Mutating a nanobody against a Rhodobacterales antibiotic biosynthesis monooxygenase

The binder covers a helical stretch and a neighbouring strand on its target, an antibiotic biosynthesis monooxygenase from Rhodobacterales. This surface mixes small hydrophobic side chains with polar and charged ones. Every structure and binding outcome described here is computed, not measured.

Target sequence: MQLLIQNTTNDPEAWKNVFETDREAQAAAGLSLLQMWHAEGDPNAIWLLFEVSDRDRAQAWVDSPQSALHATRAGIIDSAVHFLQIA

Starting nanobody sequence: EVQLVESGGGLVQPGGSLRLSCAASGRISSNRIQAWYRQAPGKGRELVAGIDAGGLTQYADSVKGRFTISRDNAKNTLYLQMNSLRPEDTAVYYCVAATKEPDYFTGSTQRFSFYWGQGTLVTVSS

The predicted pose of the binder on its target:
Amino acid sequence: MQLLIQNTTNDPEAWKNVFETDREAQAAAGLSLLQMWHAEGDPNAIWLLFEVSDRDRAQAWVDSPQSALHATRAGIIDSAVHFLQIA
Amino acid sequence: EVQLVESGGGLVQPGGSLRLSCAASGRISSNRIQAWYRQAPGKGRELVAGIDAGGLTQYADSVKGRFTISRDNAKNTLYLQMNSLRPEDTAVYYCVAATKEPDYFTGSTQRFSFYWGQGTLVTVSS
């Protein structure tokens, strides 16, 4: 199972710094980063792909106040989250 | 569109109390994570207190036992009761709401919007 996240940030440099501080929480939630992009010509639109080893822990991470804290420190104003299976 | 407006900040002596309010306007879901953050001069933003959709609260270690987060859903208002204030509590306090929006198109997409207030200054000094 995979998790695709699109984040919109108003501060992509803050996002870079804050994202690295979240790695341990990601691992604890069973998330392994597979790929990171930004949209062509738009560093504010960031896409993340994770491998998911535990669907319930991943949902808890997505919904947690600590993840909301990291998102706000990263300048995130909008996030879209998709749980995906291989077709 | 949602706007958050903080109020209740001001100048207070050490040991004093203040109650901050965060009124939300516009359409927001009742099931969300809400929090207070603060930023002292030259410092990063830190979580002070949070409350989730089920009412579960959490606090920074530096404020436990002194601060209480609460919510009045009928008034669409978040509160922070701050007691036994110390000079190190001096900061701009921000209200934050993270909303989880319904996805009625695909059913598999979860969208989150993050709203910040403008901040209210709390100064604790003699």
């Amino acid at each position: 199972m995979q998790l695709l996240i699109q984040n919109t940030t108003n501060d992509p440099e803050a996002w870079k710094n804050v994202f690295e501080t979240d790695r341990e929480a990601q691992a604890a939630a069973g998330l392994s980063l597979l790929q990171m992009w930004h949209a062509e010509g738009d560093p504010n639109a960031i896409w993340l792909l994770f491998e998911v080893s535990d669907r319930d822990r991943a949902q808890a991470w997505v919904d947690s106040p600590q993840s909301a804290l990291h998102a706000t420190r990263a300048g995130i104003i909008d996030s879209a989250v998709h749980f995906l299976q291989i077709a | 569109e949602v706007q958050l407006v903080e109020s209740g900040g001001g100048l207070v002596q050490p040991g004093g109390s203040l109650r901050l309010s965060c009124a939300a306007s516009g359409r927001i879901s009742s099931n969300r994570i809400q929090a207070w953050y603060r930023q002292a001069p030259g410092k990063g933003r830190e979580l002070v207190a949070g409350i989730d959709a089920g009412g579960l609260t959490q606090y920074a270690d530096s404020v436990k036992g002194r601060f209480t987060i609460s919510r009045d859903n009928a008034k669409n208002t978040l509160y922070l009761q701050m007691n036994s204030l110390r000079p190190e509590d001096t900061a701009v306090y921000y209200c934050v709401a993270a909303t989880k929006e319904p996805d009625y198109f695909t059913g598999s997409t979860q969208r989150f919007s993050f709203y910040w207030g403008q901040g209210t200054l709390v100064t604790v000094s003699s």

Numbering runs sequentially along each chain and follows no antibody scheme. Mutations are always in the binder, and each design is made from and compared with the parent, the best design so far.

1. Q: Arg111 in the CDR3 loop forms a salt bridge with target Asp78 and rests against Ala80. Could you help me understand the effect of Arg111→Glu on recognition? A: Predicted recognition suffers, and the parent stays. No reliable bound arrangement emerges, but a negative charge facing the negative Asp78 probably turns attraction into repulsion.

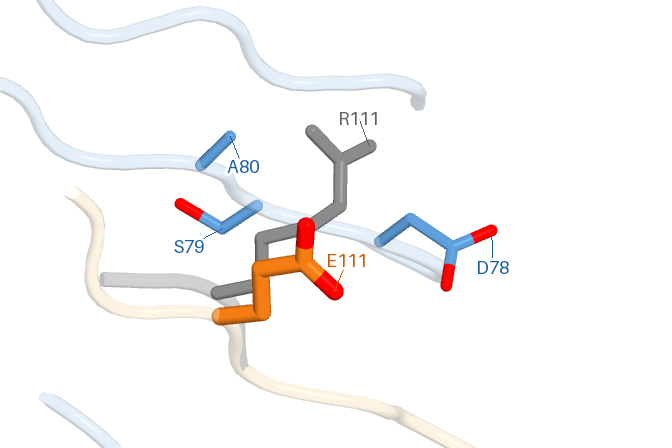
Arg111→Glu, with the old side chain in gray, the new one in orange, and target Asp78, Ser79 and Ala80 in blue. In every panel, a dashed line is a polar contact in that particular model; only those that persist from model to model count as bonds in the text.

2. Q: In CDR3, Ala98 grazes target Ala68, Arg111 pairs with Asp78, and Phe114 nestles among Ala68, Ala71, Thr72, Ile76 and Ile77. True or false: a design with Ala98→Leu, Arg111→Asn and Phe114→Trp would outperform the parent. A: False, it is predicted to underperform. Its placement is uncertain. Two larger side chains may crowd the target helix, and asparagine cannot form a salt bridge, but these effects cannot be separated.

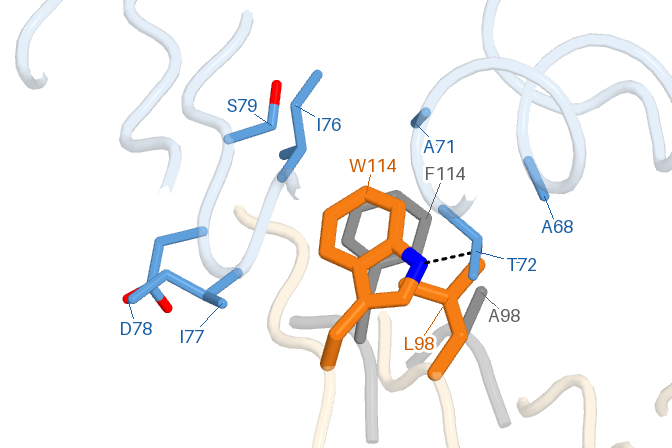
Phe114→Trp and Ala98→Leu near target Ala68, Ala71, Thr72, Ile76 and Ile77.

3. Q: Phe112 in CDR3 lies against target Val62 and Val81, and its backbone hydrogen-bonds to that of Ser79. How would Phe112→His change the interaction? A: It is predicted to weaken it greatly. The new contacts cannot be read with confidence. A smaller, more polar ring is probably a poor partner for two hydrophobic valines.

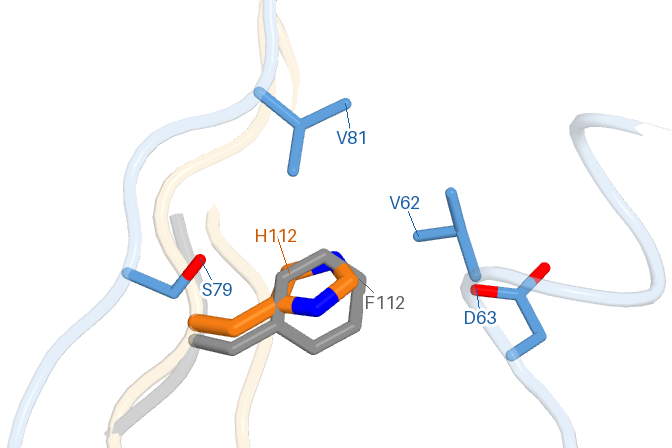
Phe112→His with target Val62, Asp63, Ser79 and Val81.

4. Q: Binder Ser113 brushes target Ile77 and Asp78, between the salt-bridging Arg111 and the closely packed Phe114. Tell me whether Arg111→Asn, Ser113→Val and Phe114→Tyr together affect binding. A: They don't appear to in the prediction, so the parent stays. Asn111 only skims target Ser79 and Ala80, and Val113 remains peripheral. Tyr114 keeps the backbone bond to Ile77 and contacts Ala68, Ala71, Ile76 and Asp78. In the binder framework, Leu47 shifts from target Leu69 to Pro65, Tyr37 bonds to the Pro65 backbone, and Trp116 reaches Ile76. These gains may offset the lost salt bridge.

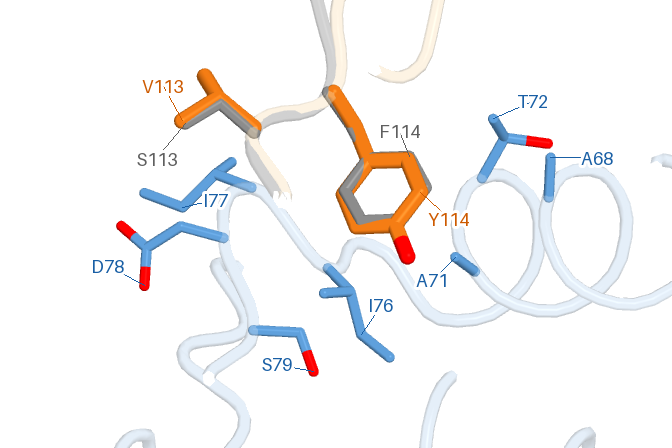
Phe114→Tyr and Ser113→Val beside target Ala68, Ala71, Ile76, Ile77 and Asp78.

5. Q: In CDR3, Thr109 hydrogen-bonds to target His82, Gln110 bonds to Gln59, and Phe114 covers the patch around Ile76. Could you tell me whether Thr109→Tyr, Gln110→Arg and Phe114→His improve affinity? A: No, predicted affinity drops sharply. The complex is too uncertain to interpret. Disturbing two hydrogen bonds while making a packed ring more polar could all contribute.

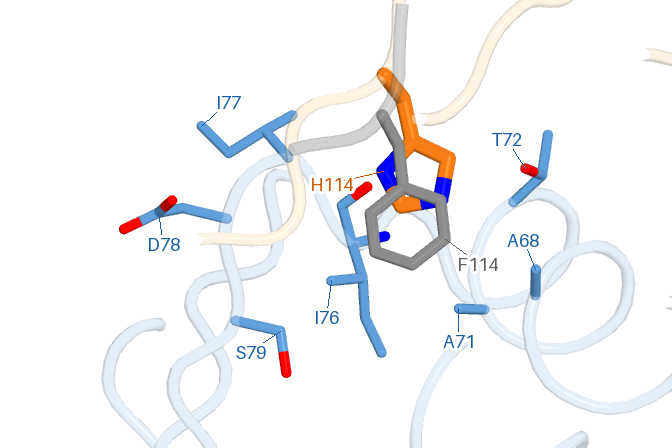
Phe114→His among target Ala68, Ala71, Thr72, Ile76 and Ile77.

6. Q: Ile33 in CDR1 leans on target Pro65. Imagine a design that differs from the parent only by Ile33→Gln. How would its affinity compare? A: Predicted affinity is comparable, and the mutation is not kept. Gln33 still meets Pro65 and adds a hydrogen bond to its backbone. That bond may only repay the cost of taking a polar group out of water.

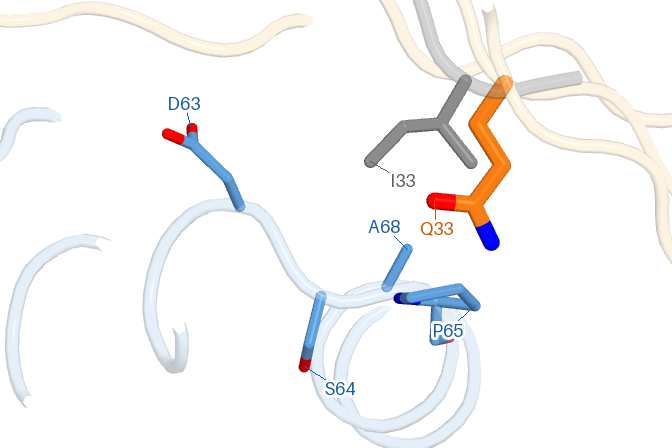
Ile33→Gln next to target Asp63, Ser64, Pro65 and Ala68.

7. Q: Gln58 in CDR2 lightly touches target Pro65 and Gln66, while binder Thr109 and Gln110 bond to His82 and Gln59. I wonder what Gln58→Lys, Thr109→Ser and Gln110→Tyr do to recognition. A: Modelled recognition suffers. With no dependable picture of the complex, the two altered CDR3 hydrogen-bonding side chains are plausible causes, though neither is tested alone here.

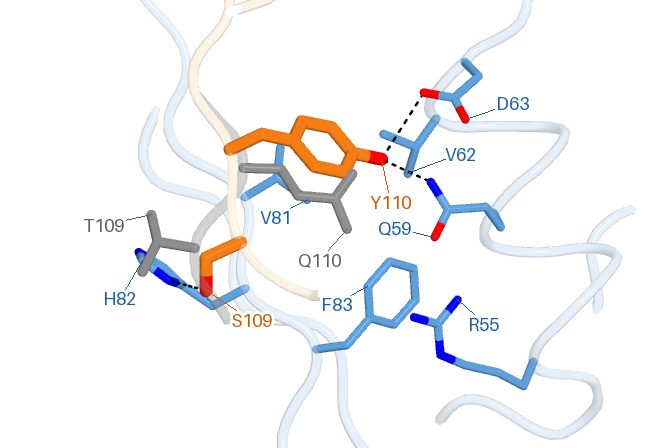
Gln110→Tyr and Thr109→Ser with target Gln59, Val81, His82 and Phe83.

8. Q: Binder Gln110 bonds to target Gln59 through its side chain and to Val81 through its backbone. True or false: Gln110→Leu alone would outperform the parent. A: False, it is expected to underperform by a wide margin. The prediction finds no convincing fit. Leucine is similar in size but lacks the amide, which suggests that the bond to Gln59 matters.

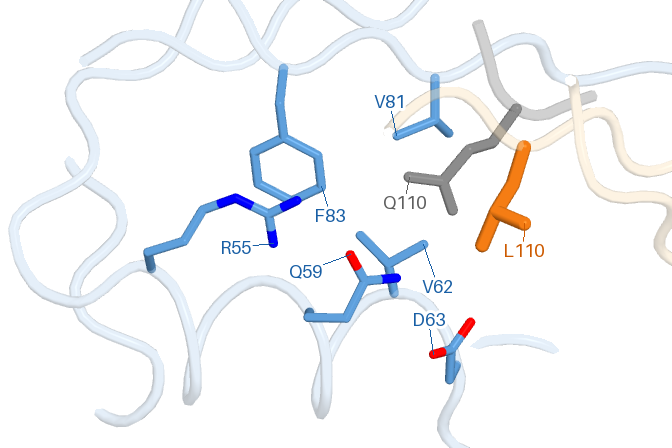
Gln110→Leu near target Arg55, Gln59, Val62 and Val81.

9. Q: Binder Gln110 bonds to target Gln59, Phe112 covers Val62 and Val81, and Ser113 skims Ile77 and Asp78. How would Gln110→Val, Phe112→His and Ser113→Arg change the interaction? A: They would weaken the computed interaction severely. No trustworthy contacts emerge. Phe112→His is already damaging alone, and losing the amide at position 110 may add to the harm.

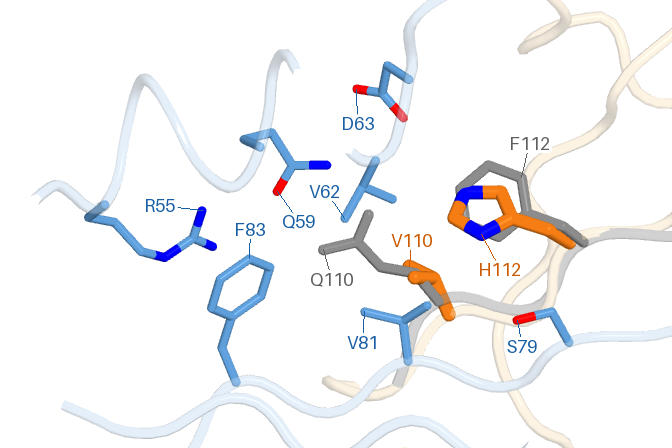
Phe112→His and Gln110→Val beside target Gln59, Val62, Ser79 and Val81.

10. Q: Binder Thr109 both presses against target His82 and hydrogen-bonds to it. Tell me whether Thr109→Gln affects binding. A: It seems to: predicted binding weakens. The bound geometry is unresolved. Glutamine can also form hydrogen bonds, but its longer, more flexible chain may overshoot a partner that threonine reaches neatly.

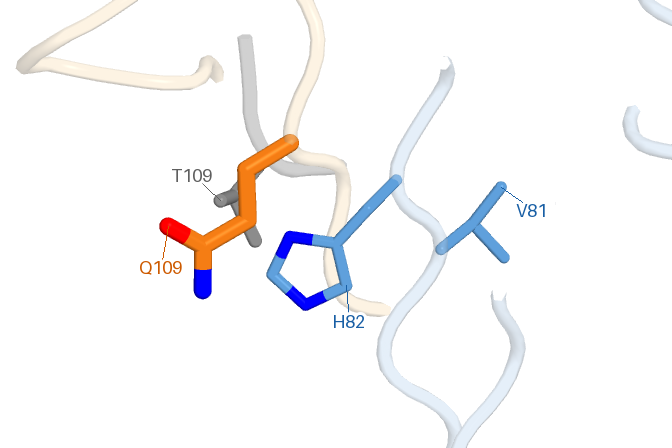
Thr109→Gln with target Val81 and His82.

11. Q: In CDR1, Ser29 has no lasting target contact and Ile33 rests on target Pro65, while Ser108 in CDR3 grazes Val81, His82 and Phe83. Would you tell me whether Ser29→Phe, Ile33→Phe and Ser108→Gly improve affinity? A: Yes, predicted affinity improves, and this design becomes the parent. Phe33 lies against target Ala68 and Leu69, binder Asp52 now meets Pro65, and Phe114 gives up Ala68. Neither Phe29 nor Gly108 contacts the target consistently. The larger ring at position 33 may cover the hydrophobic helix surface better, but the credit belongs to the three mutations as a set.

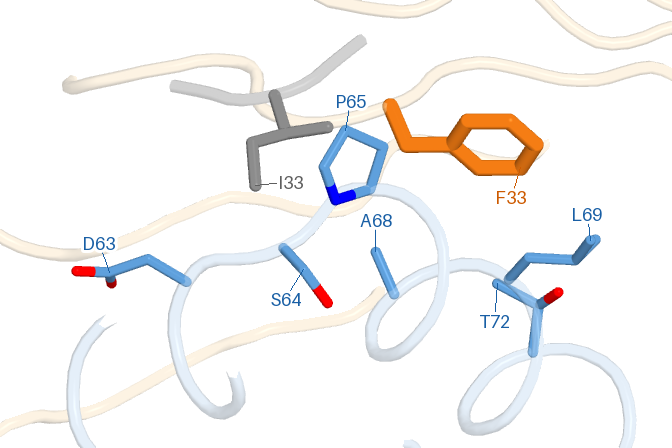
Ile33→Phe near target Pro65, Ala68, Leu69 and Thr72.

12. Q: Binder Phe114 now contacts target Ala71, Thr72, Ile76 and Ile77, with a backbone bond to Ile77. Imagine changing only Phe114→Tyr. How would affinity compare? A: Predicted affinity is higher, making this the new parent. Tyr114 keeps the same contacts, so they do not explain the gain. Tyrosine preserves the aromatic ring, and its hydroxyl may suit a partly exposed edge of the patch.

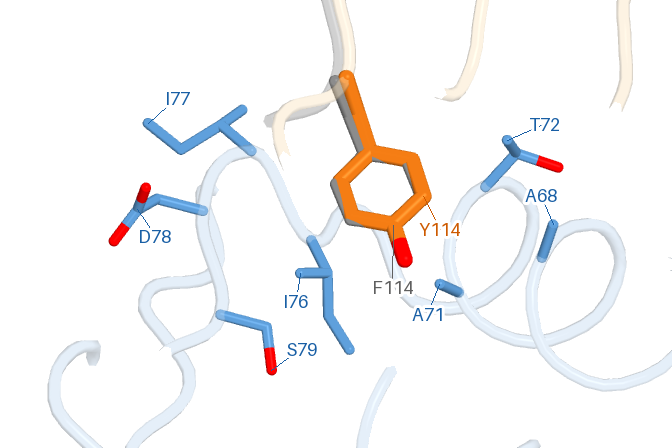
Phe114→Tyr among target Ala71, Thr72, Ile76 and Ile77.

13. Q: Arg32 in CDR1 bonds to the backbone of target Val62 and Ser64 and touches Ala68. Binder Gln110 bonds to Gln59, and Tyr114 covers the Ile76 patch. Can you explain how Arg32→Tyr, Gln110→Met and Tyr114→Phe affect recognition? A: Predicted recognition suffers badly. Tyr32 contacts Asp63 and Ala68 and keeps the Ser64 bond but loses the one to Val62, and Met110 loses the Gln59 bond. Binder Phe114 regains Ala68 and Phe33 gains Pro65, while Asp52 leaves Pro65 and Tyr37 loses a bond to the backbone of target Arg73. The lost hydrogen bonds and the reversal of a helpful mutation probably outweigh the new packing.

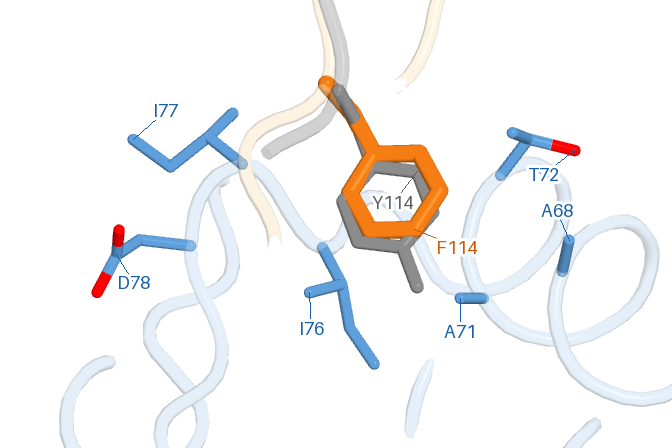
Tyr114→Phe with target Ala68, Ala71, Thr72, Ile76 and Ile77.

14. Q: The ring of binder Phe112 sits on target Val62 and Val81. True or false: Phe112→Ser would outperform the parent. A: False, it is predicted to fall far short. Ser112 keeps the backbone bond to Ser79 but loses both valines, and binder Arg32 slips off Ala68. Backbone pairing here seems insufficient without a hydrophobic side chain to fill the space.

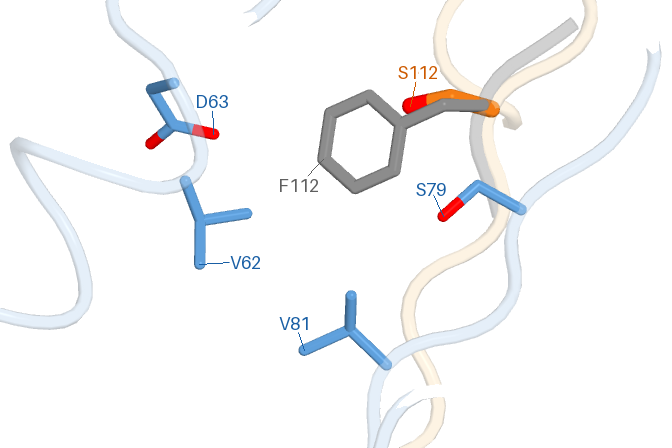
Phe112→Ser beside target Val62, Asp63, Ser79 and Val81.

15. Q: Binder Gln58 brushes target Leu69, Lys100 in CDR3 forms a salt bridge with Asp63, and Gln110 bonds to Gln59. How would Gln58→Ile, Lys100→Tyr and Gln110→Ser change the interaction? A: They would greatly weaken the modelled interaction. Ile58 settles against Leu69, and binder Gly108 gains a backbone bond with target Phe83. However, Tyr100 hardly reaches Asp63, and Ser110 retains only its backbone bond to Val81. The two polar losses likely dominate, in unknown proportions.

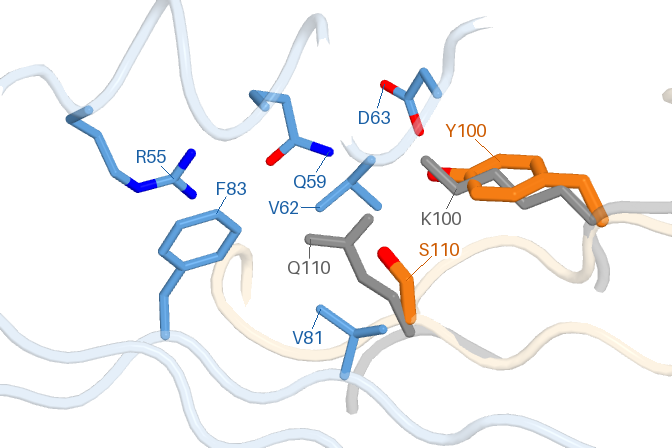
Gln110→Ser and Lys100→Tyr near target Gln59, Asp63, Val81 and Phe83.

16. Q: Asp52 in CDR2 rests against target Pro65. Tell me whether Asp52→Ser affects binding. A: It doesn't appear to change predicted binding, and the parent stays. Ser52 makes the same contact, suggesting that this spot has no need for a negative charge.

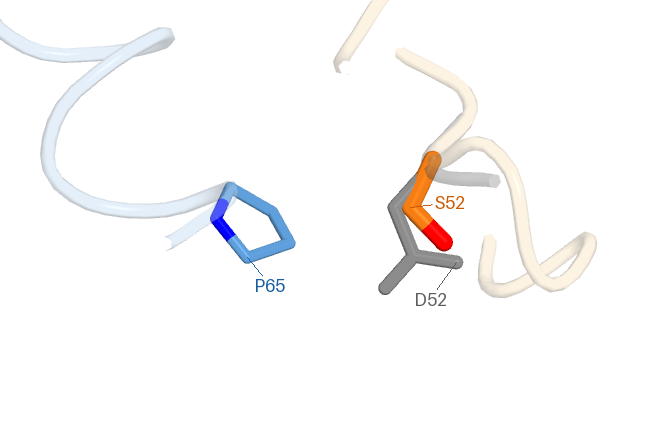
Asp52→Ser next to target Pro65.

17. Q: Binder Thr109 bonds to target His82, Phe112 covers Val62 and Val81, and Ser113 lightly meets Ile77 and Asp78. I'd be obliged to know whether Thr109→Gln, Phe112→Trp and Ser113→Asn improve affinity. A: No, computed affinity drops steeply. The binder cannot be placed reliably. Thr109→Gln is unfavorable alone in an earlier parent, and tryptophan may be too bulky for the valine site, although its effect is not isolated.

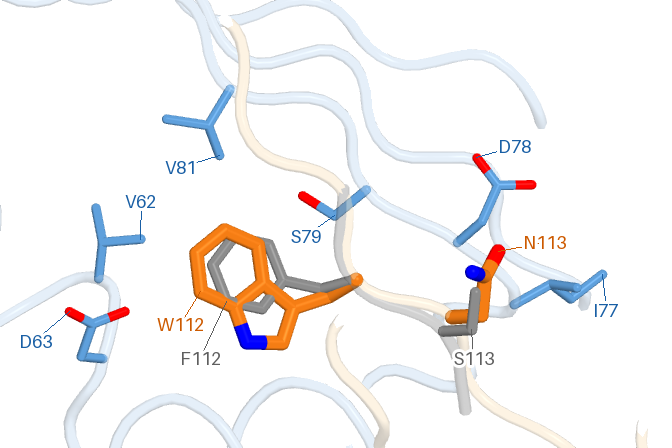
Phe112→Trp and Ser113→Asn with target Val62, Ile77, Asp78 and Val81.

18. Q: Imagine a design that differs only by Asp52→Gly, removing the side chain that meets target Pro65. How would its affinity compare? A: Expected affinity is roughly unchanged, so the parent is retained. Gly52 makes only faint contact with Pro65, while binder Phe33 gains target Thr72. Either the side chain at position 52 contributes little or the new contact compensates.

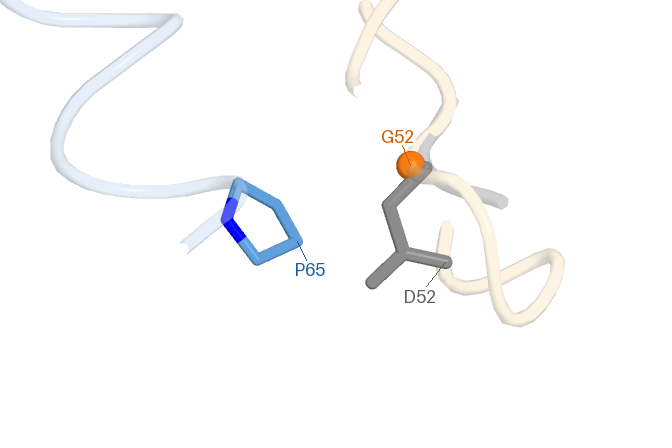
Asp52→Gly beside target Pro65.

19. Q: Binder Phe112 contacts target Val62 and Val81 and pairs with the Ser79 backbone. I wonder how Phe112→Tyr affects recognition. A: Predicted recognition looks essentially the same, and the mutation is not carried forward. Tyr112 keeps those contacts and adds a hydrogen bond to target Asp63. The shared ring probably does the work, while the new bond may merely replace bonds to water.

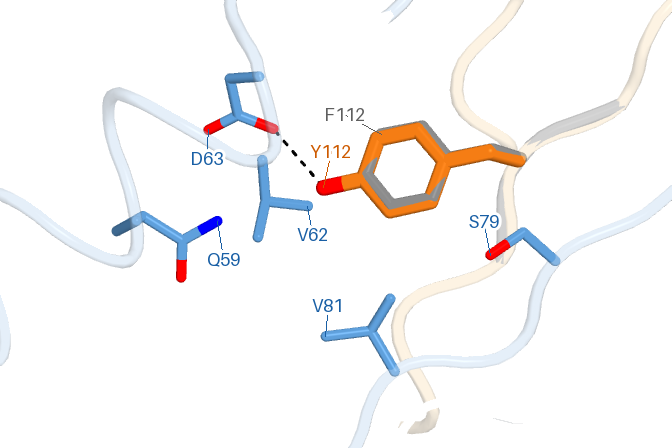
Phe112→Tyr with target Gln59, Val62, Asp63, Ser79 and Val81.

The best design overall is design 12, which carries Ser29→Phe, Ile33→Phe, Ser108→Gly and Phe114→Tyr. It is predicted to bind far better than the starting nanobody, with moderate confidence in the modelled interface.

Final sequence: EVQLVESGGGLVQPGGSLRLSCAASGRIFSNRFQAWYRQAPGKGRELVAGIDAGGLTQYADSVKGRFTISRDNAKNTLYLQMNSLRPEDTAVYYCVAATKEPDYFTGGTQRFSYYWGQGTLVTVSS

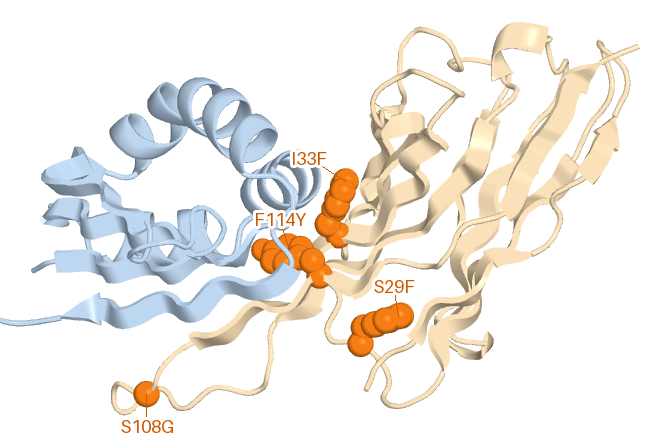
The final complex, with the target in pale blue, the binder in pale orange, and side chains that differ from the start as orange spheres.

The predictions favor a binder whose CDR3 runs along the target strand, with positions 110, 112 and 114 pairing backbone to backbone with target Val81, Ser79 and Ile77. Their preferred side chains are glutamine at 110 to bond with target Gln59, phenylalanine or tyrosine at 112 to cover Val62 and Val81, and tyrosine at 114 against Ala71, Thr72, Ile76 and Ile77. Threonine at 109 suits target His82.

Around this core, binder Lys100 and Arg111 complement target Asp63 and Asp78, although Lys100 is never changed alone and one combination tolerates asparagine at 111. Binder Arg32, Phe33, Tyr37, Leu47 and Trp116 cover the helical stretch, with Phe33 favored as part of a set with Phe29 and Gly108. Position 52 accepts smaller residues.

The predictions argue against a negative charge at binder position 111, glutamine at 109, histidine or serine at 112, and giving up the amide at 110. An extra hydrogen bond alone brings no predicted gain at 33 or 112, so they favor preserving the aromatic packing and existing polar partners of CDR3 first.